A tryptophan on a loop marks one edge of this binding site, beside a run of strands rich in hydrophobic side chains. The target is a Pentapetalae protein annotated as microbial collagenase, possibly a single domain of it.

Target sequence: MGSQTTFCDMLSCSSSSLCFVVLKTSSPKTKTTLRPSSSNFAFQTPPPLQVKPTNTHSLKPTYPYFLRRFSRTKTRATLDEKEQSATPLLEQDEQQQQQPSREVEESVELLKKAAKSRRVAAEEILSAFSVIEKAKIDPSGFLDTLGGSKSPGRTWMLIFTAEKENKGGRYFPITAIQRFDATAKRIENGVYLGPIGCLTFEGRISWKKRILAFIFECIRIKIGPWNPLQISLGQKEDREPSTKDPFFIWFYVDEEIAVARGKSGGTAFWCRCHRVTI

The starting design, a 72-residue helical minibinder: MSKDEIAKKFEEIFEEFSKENGVSDEFKKFFKKAQKEFRKRFKDISPSEFKKILSILLYLFILFYIFFFKFS

In silico complex, binder last:
């Protein structure tokens, strides 16, 4: 069908290439309109507390401090934790979990590298997805990190999508951005083609454990020089979104990247970015 | 070609995409609603400009469906 093949062809044609080029060459100007600070994809987290690598020493510097606490030849003395016992009084968490924690830290670091360079091979990204999904990382803070502590929330650029069961994947060729607002319980999904135009859908969300479900309520369209349009979808159901609606299952979220599976069964990851202004 | 004929052609293209990709009736309504609003609010645009608008609109909707709606 034309859509999949057409999509690839559109990515090759000048307008698709233009959007792709804007993303790749996002100078301080507005190309992606991902905003200047987000153009520093290289950095999105607060500085890690533990800059020190703990396991391979060479893995370091980009791992968030929180993940570092999972790697462990270092002890967690008494209070912290128990599993690291083989190395008693040092800050070691769980000797047994160290392998999974180390693998998780390495996988997250690889995804952060992929978001910056876009040169990490697809197979490695798919392997990282599998490691992160299997780790069953505690989702307690995911929504707050995805959506921030105040409106209008936080924005995330889609970097890479995988097919169901991680059977293949690709870097995302255009600017696709999601905004989550944890306070207002809103989602905004958009595709952006620079000066050619953009399309966003916005709606309400629900969150349960690690599942974010949503129902769209309005569409915004900007095409070329014409004034933007906003169109109400007119949905007045009072019910909360549920798994009958579109949803994401979140496996990992930190200040720089997020990893989730969509209702379709495919997995993807996003990188924190700045808001697009139109 | 008239704007009505142009809109019809783009609806046919989107309908074909929809059949091949399992697009819901609801999402098809979103596309139709967007076309109608553009035509209504920009009555003075030429048929040639309208064709360009609908081309971009179709492209945006296909991209959005593939990346957000189909995935999620």
């Amino acid at each position: 069908m034309g859509s999949q093949t057409t999509f690839c062809d559109m990515l090759s044609c000048s307008s698709s290439s233009l959007c792709f080029v804007v993303l790749k060459t996002s100078s301080p100007k507005t190309k992606t309109t991902l905003r200047p600070s987000s153009s520093n994809f290289a950095f999105q987290t607060p500085p890690p507390l533990q800059v020190k690598p703990t396991n391979t020493h060479s893995l370091k510097p980009t791992y968030p401090y929180f993940l570092r606490r999972f790697s462990r030849t270092k002890t967690r003395a008494t209070l912290d934790e128990k599993e690291q016992s083989a190395t008693p009084l040092l800050e070691q968490d769980e000797q047994q979990q160290q392998q999974p924690s180390r693998e998780v830290e390495e996988s997250v670091e690889l995804l952060k590298k992929a978001a910056k360079s876009r040169r990490v091979a697809a197979e490695e990204i798919l392997s990282a997805f599998s490691v992160i999904e299997k780790a069953k990382i505690d989702p307690s803070g995911f929504l707050d990190t995805l959506g921030g502590s105040k409106s209008p929330g936080r924005t995330w650029m889609l970097i890479f999508t995988a097919e169901k069961e991680n059977k293949g994947g690709r870097y995302f060729p255009i600017t696709a951005i999601q905004r989550f607002d944890a306070t207002a319980k809103r989602i905004e999904n958009g595709v952006y083609l620079g000066p050619i135009g953009c399309l966003t859908f916005e709606g309400r969300i629900s969150w349960k454990k690690r599942i974010l479900a949503f129902i769209f309520e309005c569409i915004r369209i900007k095409i070329g020089p014409w004034n933007p349009l906003q169109i109400s979808l007119g949905q007045k159901e009072d019910r909360e979104p549920s798994t009958k609606d579109p949803f994401f299952i979140w496996f990992y979220v930190d200040e720089e990247i997020a990893v989730a599976r969509g209702k379709s069964g495919g997995t993807a990851f996003w990188c924190r970015c700045h808001r697009v202004t139109i | 070609m008239s704007k009505d004929e142009i809109a019809k052609k783009f609806e046919e293209i989107f309908e074909e995409f929809s059949k091949e990709n399992g697009v819901s009736d609801e999402f098809k309504k979103f596309f139709k609603k967007a076309q109608k609003e553009f035509r209504k609010r920009f009555k003075d645009i030429s048929p040639s400009e309208f064709k360009k608008i609908l081309s971009i609109l179709l492209y945006l909707f296909i991209l959005f469906y593939i990346f957000f709606f189909k995935f999620s």

Every structure and binding verdict here comes from computation, not experiment. Substitutions are always in the binder, and each mutant is compared with the template, the best design so far.

## Mutant 1

In F42T+I56R+L57W+I66Q, the original F42 touches the target's loop tryptophan, W226, while I56 and L57 together cover target I196, I221 and I223. I66 has no steady partner.

The modelled interface deteriorates sharply. The binder shifts, R56 loses target I223, and binder F27 and F30 leave target F201. Charge and extra bulk probably suit this hydrophobic patch poorly, though no substitution is tested alone.

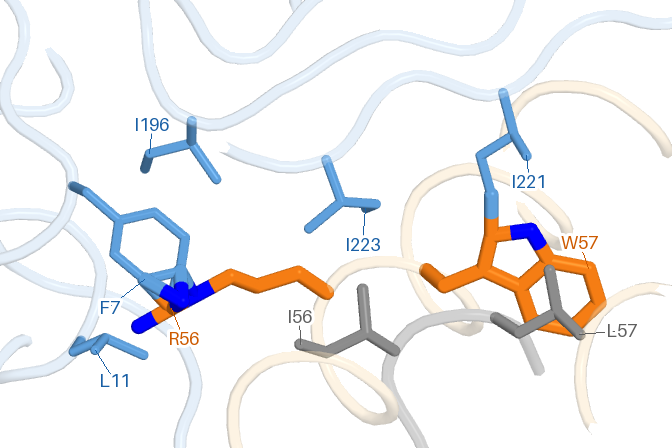
I56R+L57W near target I196, I221 and I223, with old side chains gray, new ones orange and target residues blue. Dashes in these pictures mark polar contacts in a single prediction; some don't hold up in repeat predictions, and the text doesn't count them.

## Mutant 2

F30N+F42N+E49L+F61V alters two regions: F30 and F61 meet target F201 and its neighbours, while F42 and E49 meet target W226.

Binding is predicted to weaken greatly, and the binder can no longer be placed reliably. Removing three aromatic rings at once plausibly strips away too much packing surface.

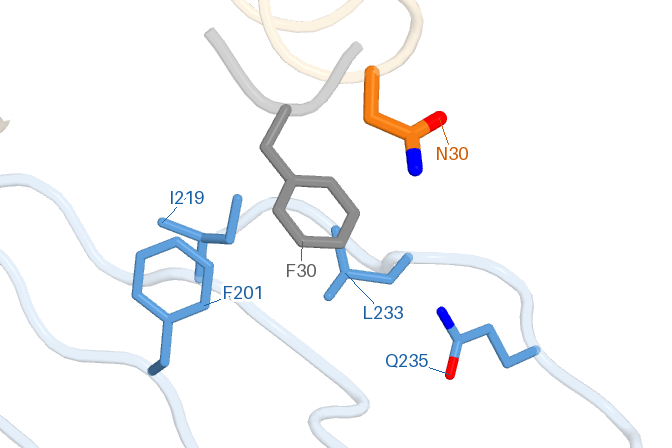
F30N, laid onto the template's pose, near target F201, I219 and L233.

## Mutant 3

Next comes N21H+E26D+I45F+I53W. N21 and E26 make no lasting contact, I45 touches target W226, and I53 touches target I223 and W226.

The modelled interface is about as good as before. W53 adds target G224, but binder F38 loses target I221 and L229, so gains and losses may cancel.

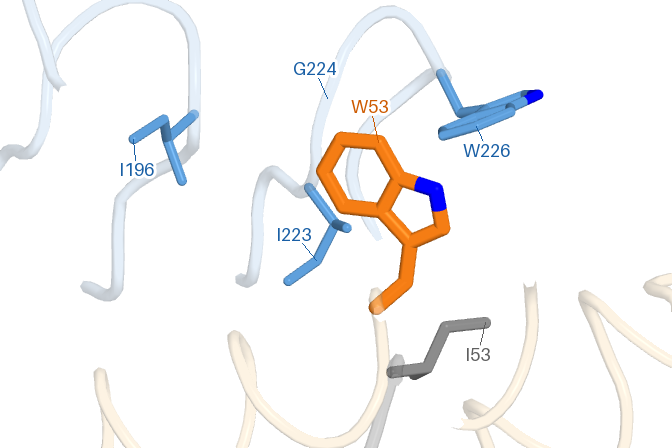
I53W beside target I223, G224 and W226.

## Mutant 4

F38M+I45Q replaces a second-helix ring lying against target I221, I223 and L229, and a loop residue touching target W226.

The modelled interface improves, and this mutant becomes the template. M38 keeps the ring's partners, Q45 only grazes target W226, and in the shifted pose binder R41 hydrogen-bonds to the backbone of target N227. Flexible methionine may fit this patch more easily, but either substitution could be responsible.

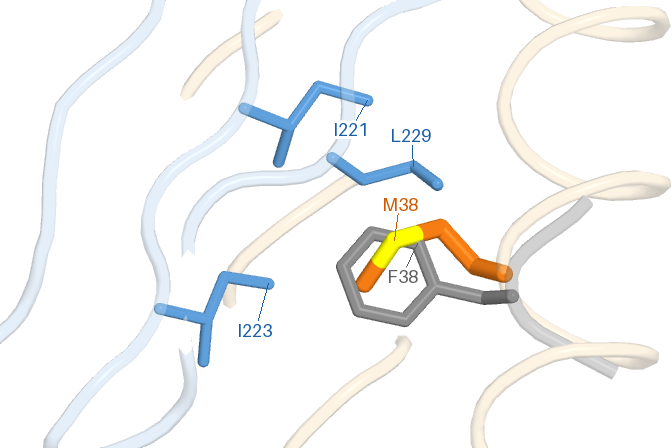
F38M against target I221, I223 and L229.

## Mutant 5

F30Q+L57A changes F30, which rests on target F201 and L233, and L57, which meets target I221.

Predicted binding hardly moves. Q30 retains target L233, and although A57 makes little contact, binder F61 picks up target I221, perhaps compensating.

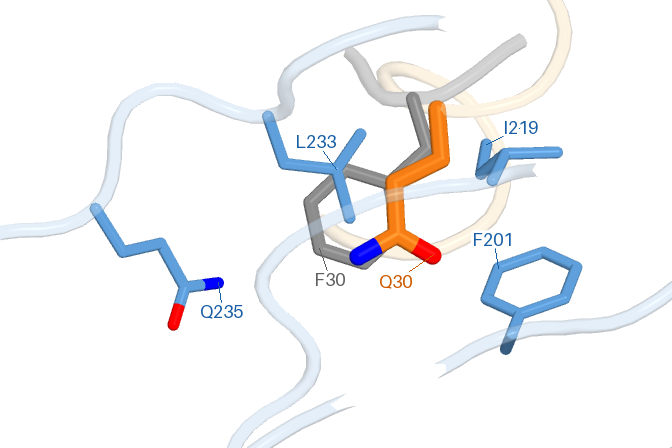
F30Q near target F201, I219 and L233.

## Mutant 6

F42Y+F71Y adds a hydroxyl to two rings. F42 touches target W226, while F71, ending the third helix, nestles among target F248, R261, G262 and G266 to A268.

The modelled interface holds level. Y42 stays on target W226, whereas Y71 moves to target T161 and F172 and loses its hydrogen bonds to target S264. The new packing may offset what is lost.

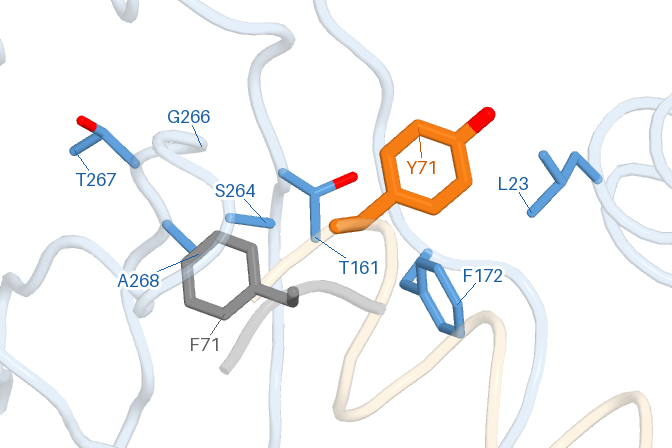
F71Y with target T161, F172, S264 and A268.

## Mutant 7

Y59L+L60M sits midway along the third helix, where Y59 contacts target L11 and L193, and L60 contacts target L193, C198 and L199.

No real change in binding is predicted. L59 merely brushes target L193, while M60 extends its reach to target G197 and I223, possibly an even trade of hydrophobic surface.

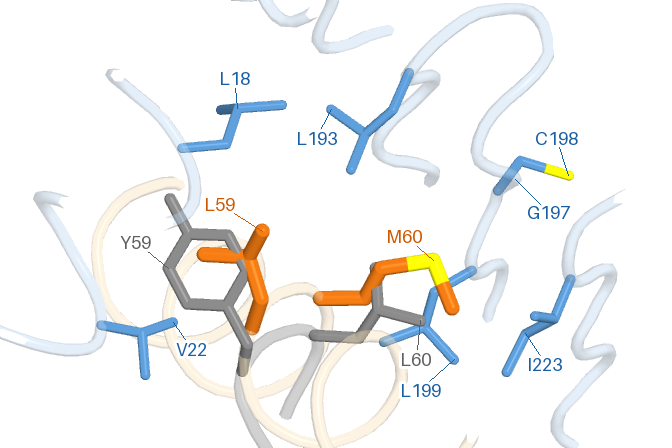
Y59L+L60M near target L193, G197, C198, L199 and I223.

## Mutant 8

Consider F30A+A34S+R41G+I56P. F30 lies on target F201 and L233, A34 skims target I221 and I231, R41 bonds to target N227, and I56 covers target I196 and I223.

The set is predicted to weaken binding. A30 makes only faint contact, G41 loses the hydrogen bond, and P56 gives up target I196. Glycine and proline probably also unsettle their helices.

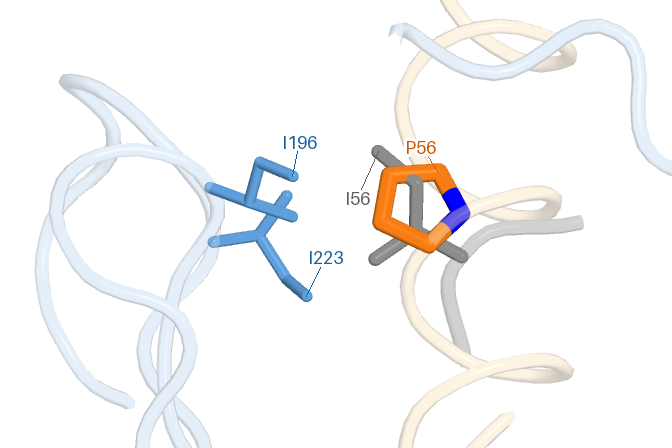
I56P beside target I196 and I223.

## Mutant 9

In Q45L+F67L, the outgoing glutamine grazes target W226, and the outgoing ring leans on target loop residues F172, P173 and I174.

The modelled interface neither improves nor deteriorates. L45 engages target W226, and L67 meets target L158 and F172. Leucine apparently supplies enough hydrophobic surface here.

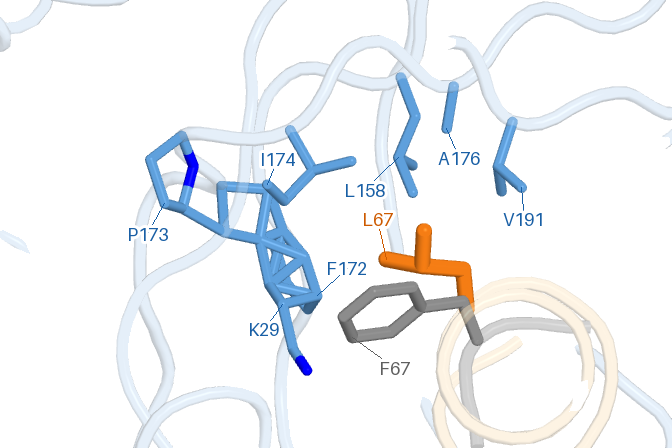
F67L near target L158, F172, P173 and I174.

## Mutant 10

F30M+K51A+F64R+F68M changes F30, on target F201 and L233, and K51, which lacks a partner. F64 and F68 cover the target's strands around N189 and V191, with F64 also reaching target L199, F201 and F216.

Here the modelled interface deteriorates. M30 keeps its contacts, but R64 loses target N189 and F216, and M68 disengages. Likely causes are a charge amid hydrophobic residues and the lost packing at position 68.

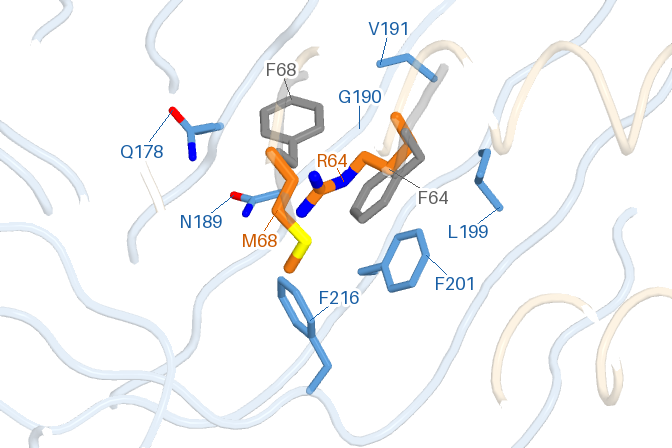
F64R+F68M with target N189, V191, L199, F201 and F216.

## Mutant 11

F30Y+I62T+F68L+S72G revisits F30, on target F201 and L233, and F68, on the strands around target G190. I62 touches target F7, and S72 touches target F214 and F248 and bonds to target F247.

Expected binding stays much the same. L68 keeps most of the ring's partners, and G72 preserves the hydrogen bond, which needs only backbone atoms. These retained contacts may explain the tolerance.

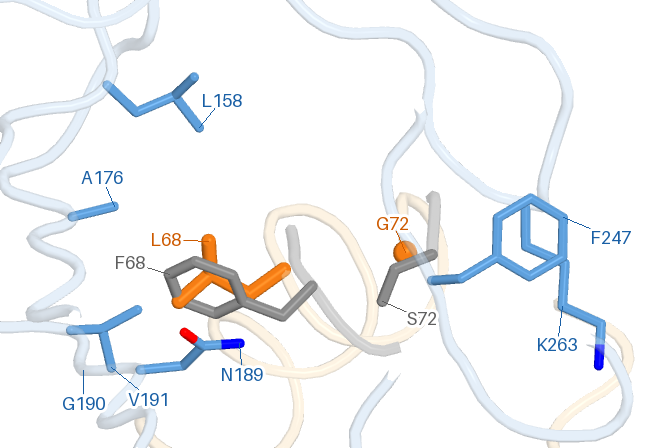
F68L+S72G near target A176, N189, G190, V191 and F247.

## Mutant 12

In I13L+E16M+F27E+R41E, the first two positions start without steady contacts. F27 touches target F201, and R41 bonds to the backbone of target N227.

On balance, the modelled interface is unchanged. E27 disengages and E41 trades the bond for contact with target L229, while L13 finds target F7 and M10. Neither old contact appears indispensable.

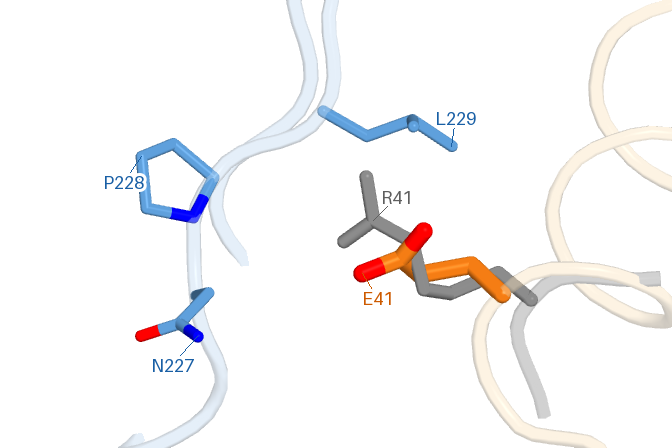
R41E beside target N227, P228 and L229.

## Mutant 13

F42D+F61D+L63E+F67I replaces F42 on target W226, F61 on target L199 and F201, L63 on target I174 and L193, and F67 on target F172 to I174.

A severe weakening of binding is predicted, with no dependable bound arrangement. Burying carboxylates against hydrophobic surfaces is costly, which probably accounts for much of the loss.

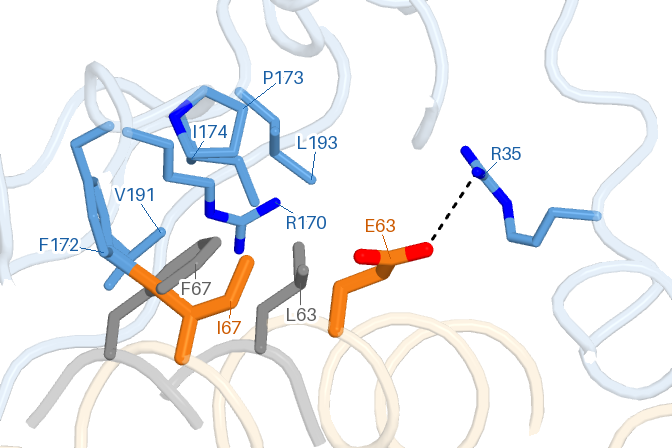
L63E+F67I with target F172, P173, I174 and L193.

## Mutant 14

K33L+L63A+F64Q+I66E replaces K33, which touches target I231 and bonds to target S232, and L63, on target I174 and L193. F64 covers the strands around target V191 and L199, and I66 has no steady partner.

The combination is predicted to strengthen binding and becomes the template. Q64 hydrogen-bonds to the backbones of target N189 and L199 while keeping much of the ring's packing. E66 gains a hydrogen bond to target S17 and a salt bridge to target R170. In the shifted pose, L33 holds target I231 and A63 meets target V191. The polar groups probably help because they find partners, although the credit belongs to the whole set.

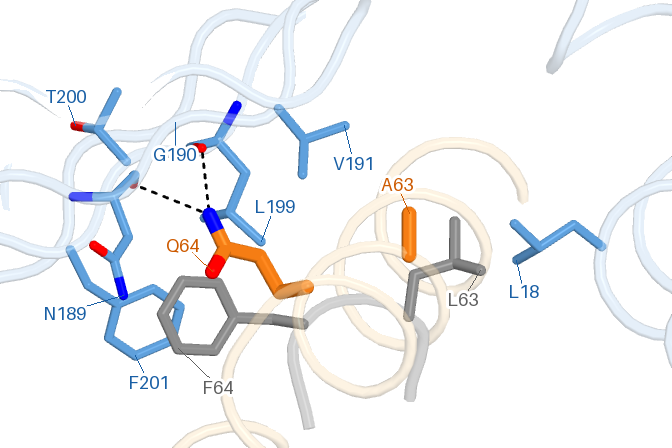
L63A+F64Q among target N189, V191, L199 and F201.

## Mutant 15

E16R+F71I pairs a position without contacts with F71, which sits among target T161, F248, W270 and their neighbours.

Predicted binding remains level. I71 touches fewer residues but keeps the backbone hydrogen bonds to target K263 and S264, suggesting that the full ring is unnecessary.

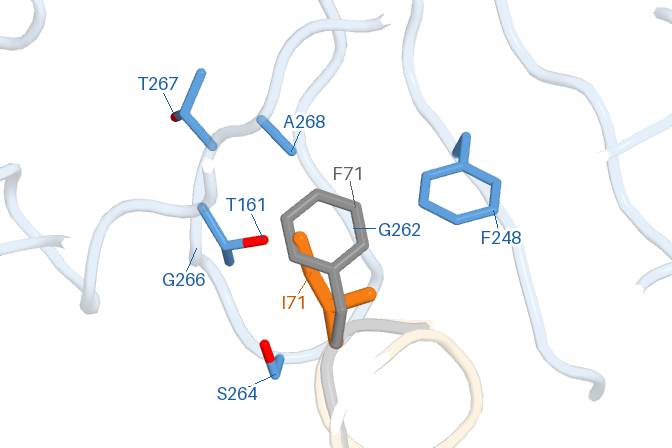
F71I near target T161, F248, S264 and G266.

## What the target wants

The best design overall is mutant 14, which carries F38M+I45Q and K33L+L63A+F64Q+I66E: MSKDEIAKKFEEIFEEFSKENGVSDEFKKFFKLAQKEMRKRFKDQSPSEFKKILSILLYLFIAQYEFFFKFS

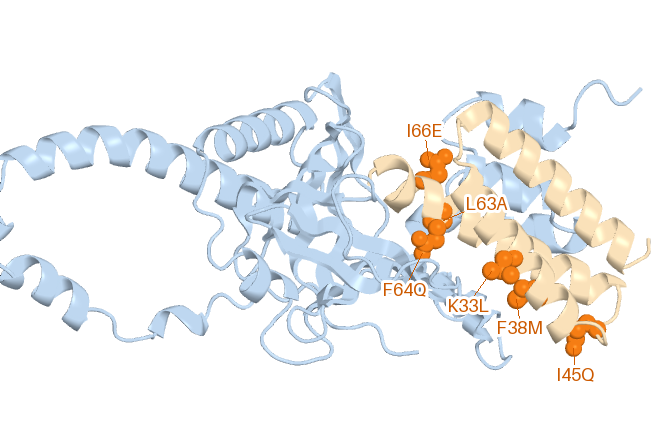
The final complex, with the target pale blue, the binder pale orange and side chains that differ from the start as orange spheres.

The predictions favor a broad hydrophobic face with a few well-partnered polar groups. Binder M38, I53, I56 and L57 cover the patch around target I221 and I223, F42 meets target W226, and L60, F61, F67 and F68 continue across the strands and adjoining loop. Within this face, the favored combination has a small residue at 63, glutamine at 64 bonding to the target's backbone, and glutamate at 66 facing target R170.

Because substitutions always come in groups, rules for single positions are inferences. Binder position 42 seems to prefer an aromatic ring, 56 a hydrophobe compatible with a helix, and 61 a large hydrophobe. Positions 67 and 68 accept leucine, and 30, 45 and 71 tolerate varied side chains. The predictions argue against removing several rings together for small or polar residues, placing proline or glycine within the helices, and introducing unpartnered charges at 42, 56, 61, 63 or 64.